Designing a minibinder against the putative nitroreductase YodC

A histidine in a proline-rich loop was the most distinctive residue of this site on YodC, a putative NAD(P)H nitroreductase from Paenibacillus.

Target sequence: MSSISHTDFLTTVRERQAVKHFDPQHNLRHEEIQELLEIASTAPSAWNLQHWTYLAITDKAAKEKLLPIAYGQRQIVEASAVIAVLGNLQAHQHAEAIYDQAVQAGFMPEEVKTNLVRQIMNSYTNAPELAQEEAIRSASMAAMQLMLAAKARGLDSCPMGGYNASLLTEAFGVPRHLVPVMLVAIGKKTVPAHPSTRLPVEKTVIWNHF

Starting minibinder, 71 residues: MSKELRELRERDPEYFREVLISYIMDPGDADGLGYGPDMSNPEVAELYERLQAMTTEELIEVAIKAGVIEA

Predicted structure:
């Protein structure tokens, strides 16, 4: 039985914070990381194309290689794992397979799948800028879900935008159709996150029009 | 200061100092994407050296004034 089975969802959402310092003696098995990624992968995505690919970095040598690429941010080497969340610019190439599964599961008729797949393929042909926009948007939603999943499992996380994407791609052999979206360190915190504030929500809401 | 930070100070005073320096030098994203300080910038590197020369009490005061820890 999971030790987190009764954690209130809103408590998880509110308590999740970007943690900068992790216990370097805490380790995660690949099975545990895979479970978190399975939960993260229930995020929505454009046309359910599931634009995410995860590069899971757990080896000490790989973390040390990543550290300068991430500008010396120590959570890279302190965390149990660092997940490079990548956006798939060619996610539309999986449309046939994804919607075949939906047909086989009884979720839609074959004709609906055929028409939808054609629509998706035509959209990528006619608006190629869609590839990057949807890959980044969809993979970012999976990354947010990953951080929530980690918190729900009694772990801590830190998203990072500070890294050299070109060096990351070169050093880890990232294919050209995958773009780095962010890094997510996962582990157990050693100190609390920095205090943080939020603007009153009223300052961020515009009703109906400007 | 949080109970966790007070306990860290007693348990590992040198690591406690490094944590405070880290908080001061990367204050902008308590719950944001981490970008890290650019240590290749001489002004950033000079700040790091200045913080390392401070006493632990001075670091605590700087961290409180910067809003990166609570009093």
């Amino acid at each position: 039985m999971s030790s987190i089975s009764h954690t209130d969802f809103l408590t998880t959402v509110r308590e999740r914070q970007a943690v900068k310092h992790f216990d370097p003696q805490h380790n995660l098995r690949h099975e545990e990381i895979q479970e978190l990624l399975e939960i993260a992968s229930t995020a929505p995505s454009a046309w359910n194309l599931q634009h995410w690919t995860y590069l899971a970095i757990t080896d000490k040598a790989a973390k040390e290689k990543l550290l300068p690429i991430a500008y010396g941010q120590r959570q890279i080497v302190e965390a149990s794992a660092v997940i490079a969340v990548l956006g798939n610019l060619q996610a539309h190439q999986h449309a046939e397979a994804i919607y075949d599964q939906a047909v086989q599961a009884g979720f839609m008729p074959e004709e609906v799948k055929t028409n939808l797949v054609r629509q998706i393929m035509n959209s990528y042909t006619n608006a190629p800028e869609l590839a990057q926009e949807e890959a980044i948007r969809s993979a970012s939603m999976a990354a947010m879900q990953l951080m929530l999943a980690a918190k729900a499992r009694g772990l801590d996380s830190c998203p990072m935008g500070g890294y050299n994407a070109s060096l990351l791609t070169e050093a880890f052999g990232v294919p050209r159709h995958l773009v780095p979206v962010m890094l997510v360190a996962i582990g157990k915190k050693t100190v609390p996150a920095h205090p943080s504030t939020r603007l009153p929500v009223e300052k961020t809401v515009i009703w109906n029009h400007f | 200061m949080s109970k966790e930070l007070r306990e860290l100070r007693e348990r590992d005073p040198e690591y406690f100092r490094e944590v405070l320096i880290s908080y001061i030098m990367d204050p902008g994203d308590a719950d944001g994407l981490g970008y890290g300080p650019d240590m290749s910038n001489p002004e950033v590197a000079e700040l790091y050296e200045r913080l390392q020369a401070m006493t632990t009490e001075e670091l605590i005061e700087v961290a409180i004034k910067a809003g990166v820890i609570e009093a």

That histidine, target H194, belonged to a site made mostly of loops, along with a short strand at C158 to M160 and the helical residues Q75 and E78. All structures and outcomes here were computed rather than measured, so real binding could differ. The starting design, which could not be placed reliably on the target, served as the first running best, and each trial made its swaps on the running best.

1. A30P/Y35R/R50K was predicted to be neutral and was not kept. In the binder's loop, P30 rested against target S196, while R35 only grazed target Y71, Q73, G161 and G162. K50, in the third helix, made no consistent contact. These light contacts apparently added little.

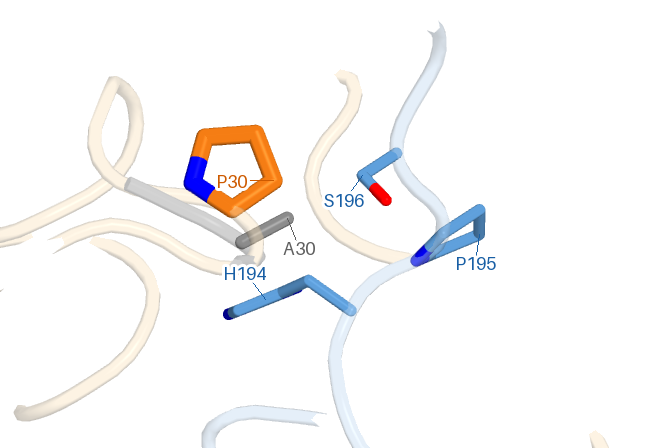
A30P beside target H194, P195 and S196, with the old side chain gray, the new one orange and target residues blue. The close-ups each come from a single predicted structure, whose polar contacts are dashed; the text goes by what most predictions agree on, which may be fewer bonds.

2. With A30L/D31Q/E70W, predicted binding was reduced. All three swaps were in binder loops, and neither this variant nor the start had a dependable placement, so contacts could not explain the decline.

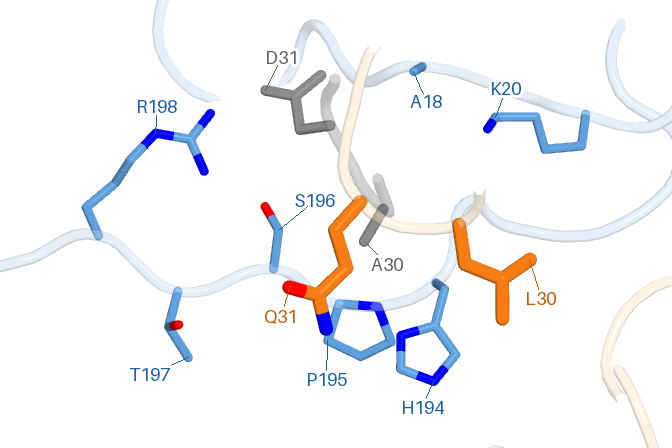
D31Q and A30L, with target A18, K20 and H194 through R198.

3. G34A was predicted to be beneficial and became the running best. The binder now took a defined position, with the backbone of loop residue A34 hydrogen-bonded to the backbone of target P159, G161 and G162. A34 also packed against target M160. Alanine allows fewer backbone conformations than glycine, so it may have steadied the loop in a shape suited to this pairing while adding a small nonpolar surface.

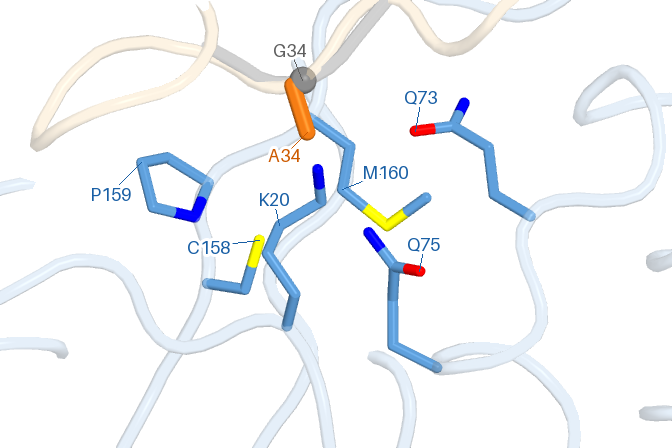
G34A among target K20, Q73, Q75 and C158 through M160.

4. Predicted affinity was far lower for Y15I/P27F/D31E. Binder Y15, in the second helix, had hydrogen-bonded to target T190, while loop residue P27 had no lasting contact. Binder D31, in the same loop, had formed salt bridges with target R16 and R198, packed against Q17 and bonded to the A18 backbone. The variant had no reliable placement. Glutamate keeps the charge but reaches farther, which may have spoiled that polar network, although the other swaps could also have been responsible.

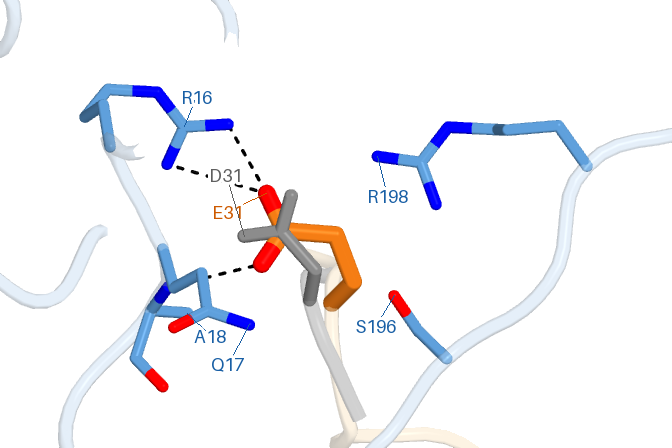
D31E with target R16, Q17, A18, S196 and R198.

5. G32W was predicted to diminish binding. The loop glycine had only brushed target A18 and P159, and with tryptophan the binder's position became uncertain. The loop may have needed a backbone shape that glycine adopts easily, or lacked room for a large ring. A lightly contacting glycine is not necessarily a cavity waiting to be filled.

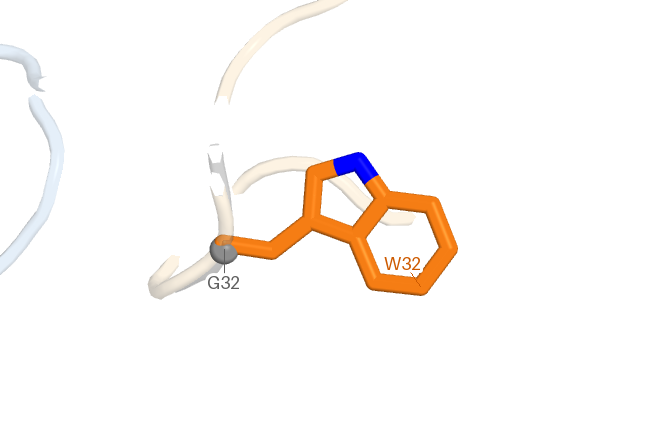
G32W, with no target residue near enough to be drawn.

6. The combination E4D/D29Q/Y35D was predicted to be deleterious. Binder E4, in the first helix, had lain against target P192. In the loop, Y35 had covered target G161 and G162, and D29 had no regular partner. The variant could not be positioned with confidence. Shorter side chains at 4 and 35 may have given up useful packing, but their effects were not separated.

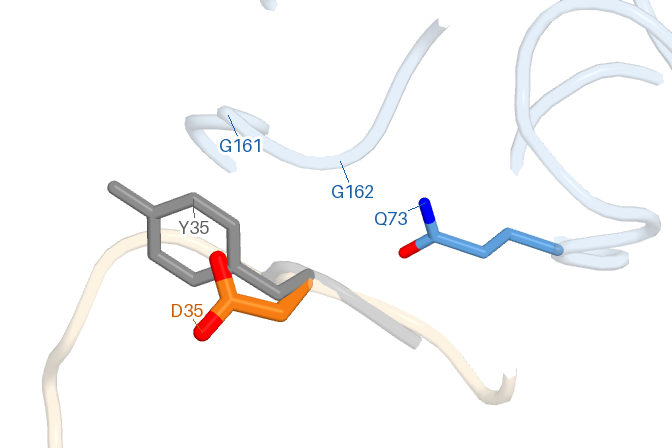
Y35D near target Q73, G161 and G162.

7. E4L alone lowered predicted affinity. The glutamate had packed against target P192, whereas the leucine variant had no well-defined arrangement on the target. Leucine would ordinarily be a reasonable neighbour for a proline ring, so the old contact did not explain this result.

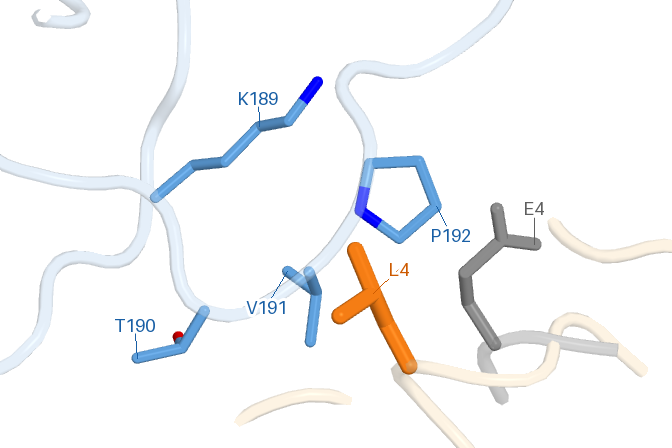
E4L alongside target K189, T190, V191 and P192.

8. Predicted binding was reduced by Y15R/V19T/A30L. Binder Y15 had bonded to target T190, its helix neighbour V19 had nestled against target H21 and V191, and A30 had met target H194 and S196. No trustworthy placement remained. Threonine puts a hydroxyl where valine has a methyl, and leucine needs more room than alanine. Either could have mattered, as could the arginine.

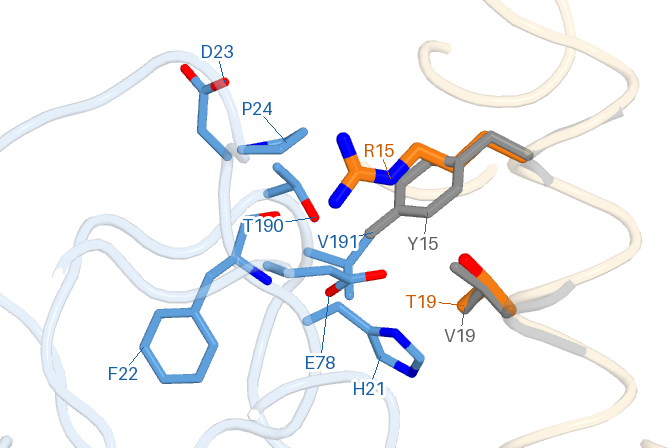
Y15R and V19T, with the variant laid onto the earlier design's pose, near target H21, E78, T190 and V191.

9. G36P was predicted to boost binding and joined G34A in the running best. The glycine backbone had hydrogen-bonded to target Q73, while proline instead packed against target Y71 and Q73. Elsewhere, binder D26 gained a hydrogen bond and packing with target H194. Proline offers a nonpolar ring that suits an aromatic neighbour, and its restricted backbone may also have helped organize the loop.

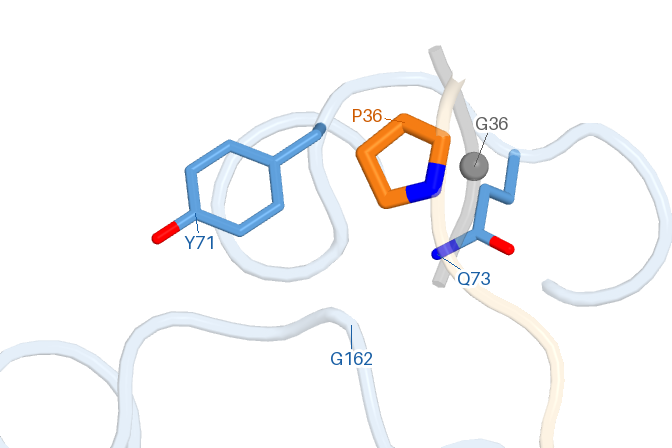
G36P with target Y71, Q73 and G162.

10. Y35K left predicted binding essentially unchanged and was not kept. The tyrosine's packing against target G161 and G162 gave way to a hydrogen bond from the K35 backbone to target Q73. Binder L33 also lost contact with target M160 and G161. The new bond may have roughly offset the lost packing.

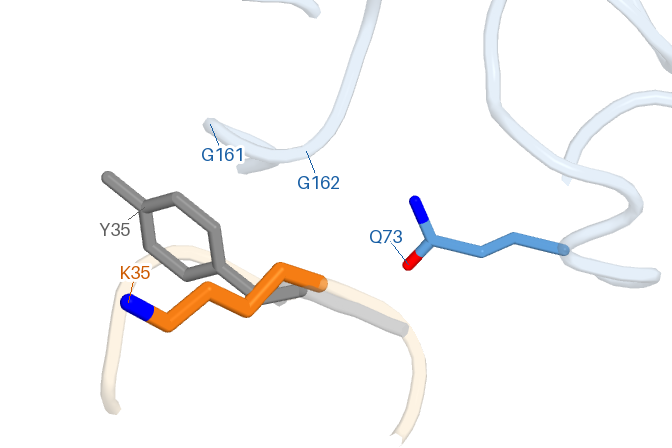
Y35K beside target Q73, G161 and G162.

11. P27A was predicted to be deleterious. Proline had made no persistent target contact, and alanine only just reached target H194. Binder D26 lost its hydrogen bond and packing with that histidine, and A34 lost a contact with target K20. In this background, proline may have helped indirectly by positioning its neighbours.

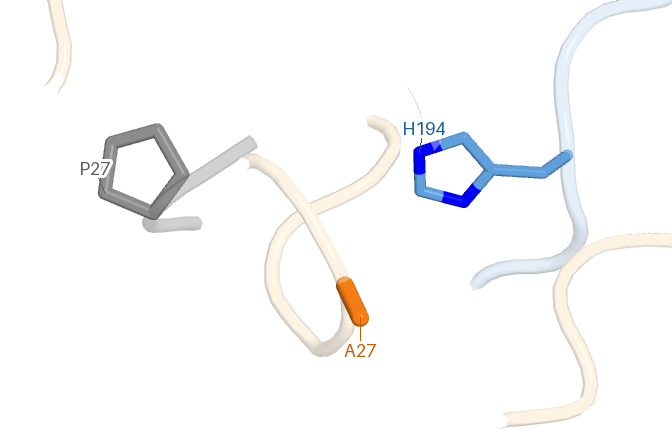
P27A near target H194, with the old binder laid onto the new pose.

12. For A30E, predicted affinity was lower. Alanine had fitted against target H194 and S196, but glutamate retained only S196. Binder D26 also parted from H194, while D29 gained packing and a salt bridge with target K20. The new charge pair apparently did not make up for the disturbance around the histidine.

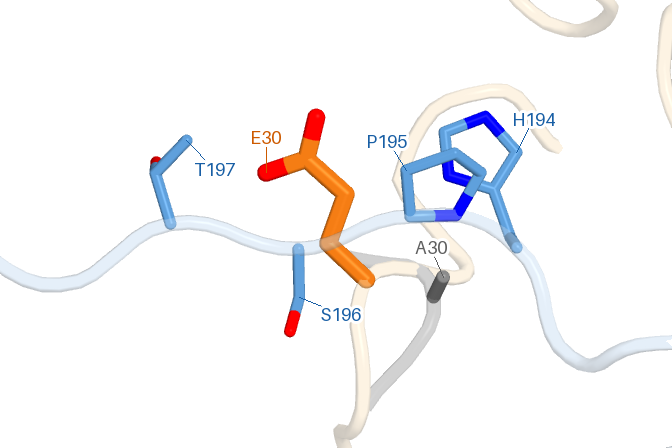
A30E next to target H194, P195, S196 and T197.

13. A34R was predicted to be strongly deleterious. Arginine preserved the backbone bonds to target P159, G161 and G162 and the packing against K20 and M160, and even reached C158. However, it brought a positive charge close to target K20. Binder S22 gained hydrogen bonding to that lysine, while D26 lost target H194. Charge repulsion was a plausible reason for the drop despite the added contacts.

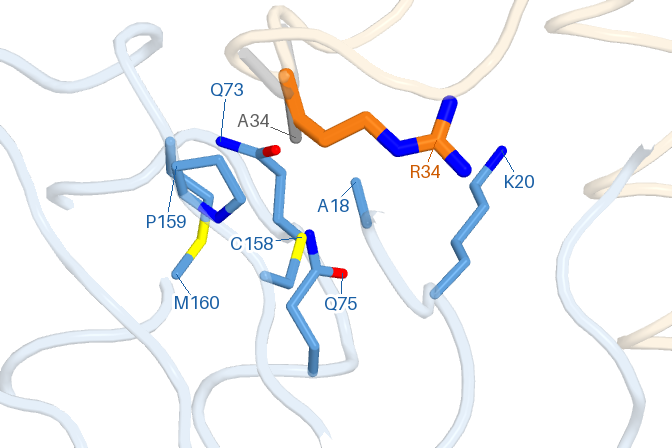
A34R among target A18, K20, Q73, Q75 and C158 through M160.

14. Y15L reduced predicted binding. In the running best, binder Y15 now hydrogen-bonded to target E78, which a leucine side chain cannot do, and L15 merely skimmed target H21. Binder L5 gained packing against target P192, but S22 lost its bond to target H21 and D26 its contacts with target H194. This suggested that position 15 benefited from a polar group able to reach E78.

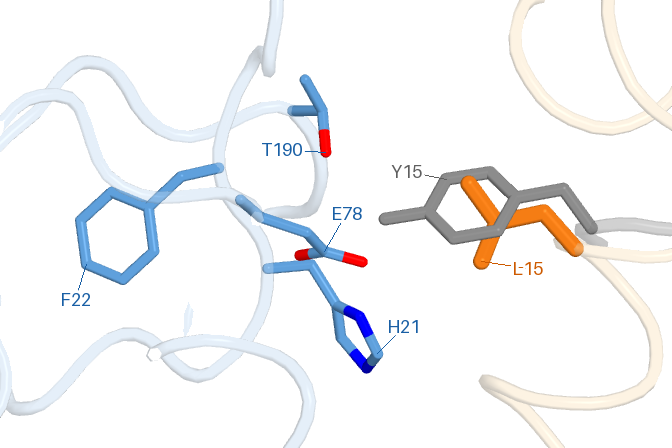
Y15L with target H21, F22, E78 and T190.

15. Predicted binding was improved by S2A/Y15K/G28A, and all three swaps were carried forward. Binder K15 replaced the tyrosine's hydrogen bond to target E78 with a salt bridge. Near the binder's N terminus, A2 packed against target P192, which serine had scarcely reached. Loop position 28 went from no stable contact to a faint one with target H194. The charge pair was an attractive explanation, but no swap was tested alone.

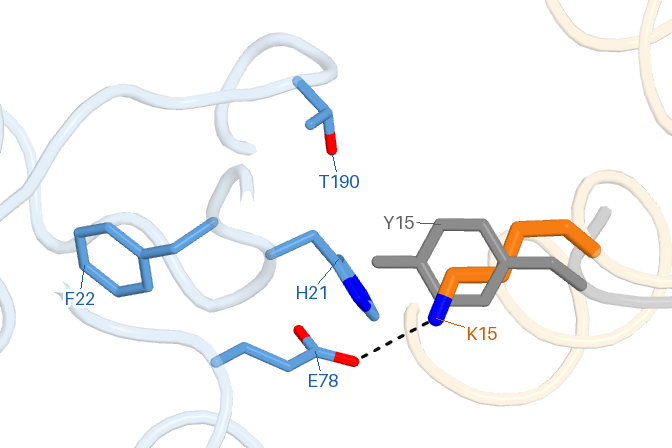
Y15K with target H21, F22, E78 and T190.

16. Y35K, on this newer background, was predicted to be neutral, so the running best stood. Packing against target G161 and G162 was again exchanged for a bond from the binder backbone to target Q73. Binder A30 gained target P195, but Y23 lost target V191, and D29 lost its contacts with target S196 and the T197 backbone. Gains and losses seemed to balance.

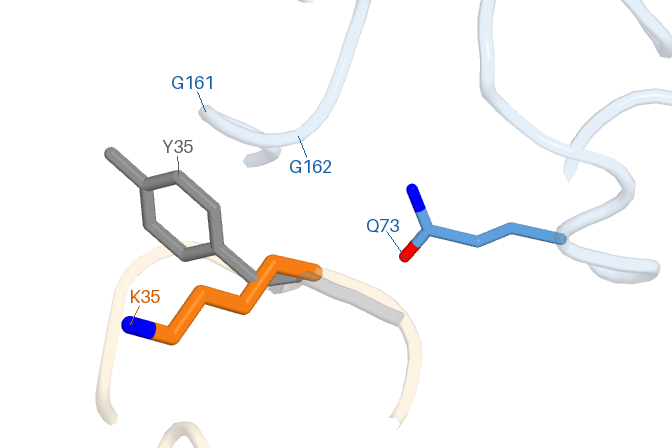
Y35K near target Q73, G161 and G162.

17. P27A/Y35K/A63N gave higher predicted affinity and became the running best. Unlike proline, A27 packed against target H194. K35 traded the tyrosine's packing for its backbone bond to target Q73, and position 63, in the fourth helix, had no sustained contact before or after. Binder D26 lost H194, but the Y23 backbone gained a hydrogen bond to it. Binder D29 also formed a salt bridge with target K20, and L5 reached target P192. Since P27A alone had been predicted to be deleterious and Y35K neutral, the benefit may have depended on the combination or on the changed background. A contribution from A63N could not be excluded.

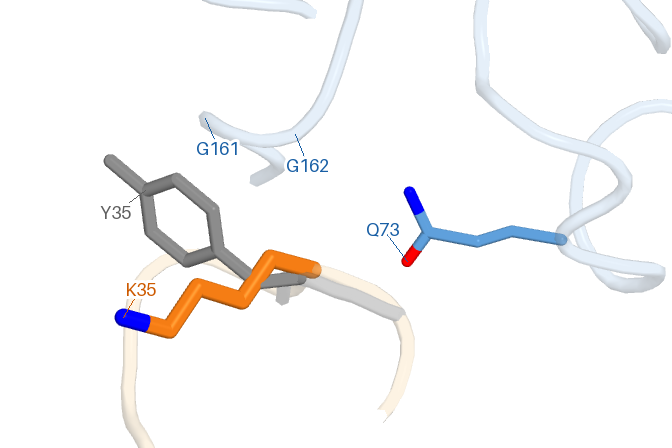
Y35K alongside target Q73, G161 and G162.

18. V19N/D26W/K35L was predicted to diminish binding sharply. Binder N19 kept the valine's contact with target V191 but lost H21. At the end of the second helix, D26 had formed a salt bridge with target K20, whereas W26 packed against K20 and Q73. Binder L35 gave up the backbone bond to target Q73 for packing against Y71 and G162. Other contacts shifted too, with gains at binder E4, L8 and D29 and losses at A2, L5 and A27. Removing a charge pair and making a nonpolar contact polar were both plausible costs, but neither was isolated.

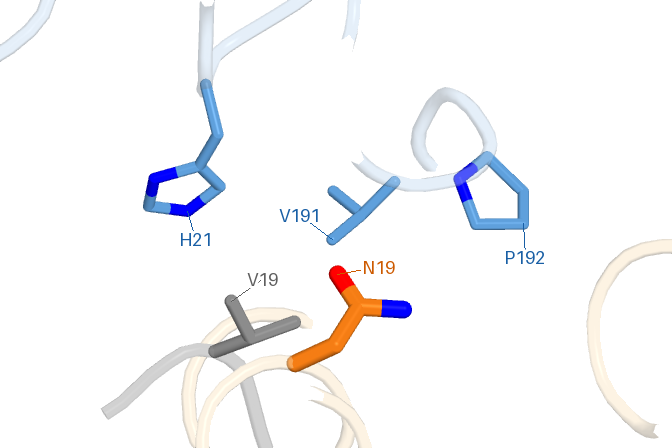
V19N beside target H21, V191 and P192.

The best design overall came from trial 17 and carried S2A/Y15K/P27A/G28A/G34A/Y35K/G36P/A63N. Its predicted binding was far better than that of the start, and its interface was modelled with confidence.

Final sequence: MAKELRELRERDPEKFREVLISYIMDAADADGLAKPPDMSNPEVAELYERLQAMTTEELIEVNIKAGVIEA

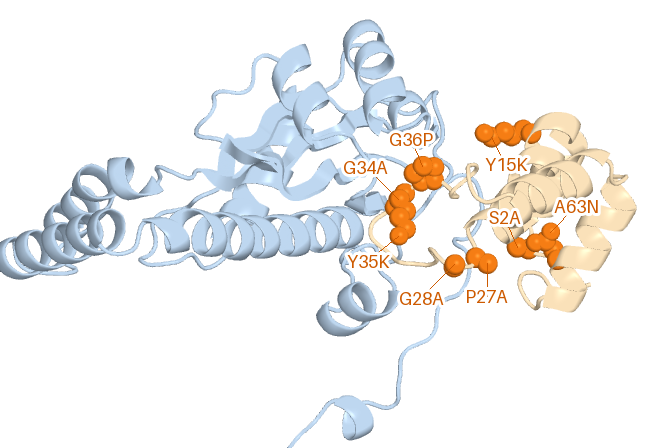
The whole final complex, with the target pale blue, the binder pale orange and side chains that differ from the start as orange spheres.

The predictions favored a binder loop that paired its backbone with target P159, G161 and G162. The clearest evidence was for alanine at binder position 34 and for proline at 36, against target Y71 and Q73, since each was predicted to help as a single swap. The favored design also matched the target's charges, with binder D31 facing R16 and R198, D26 and D29 facing K20, and K15 facing E78, although no single swap tested those salt bridges. Nonpolar packing completed the interface: binder A2, L5 and V19 covered the target's V191 and P192 patch, while binder Y23, A27, A30 and V68 gathered around target H194.

The predictions argued against a bulky positive residue at 34 near target K20, tryptophan at 32, glutamate at 30, and leucine at 4 or 15. Position 35 accepted tyrosine or lysine, and alanine at 27 was favored only in company with other swaps. Overall, they favored small side chains where the loop lay close to the target, complementary charges around it, and nonpolar contacts along the target's proline-rich loop.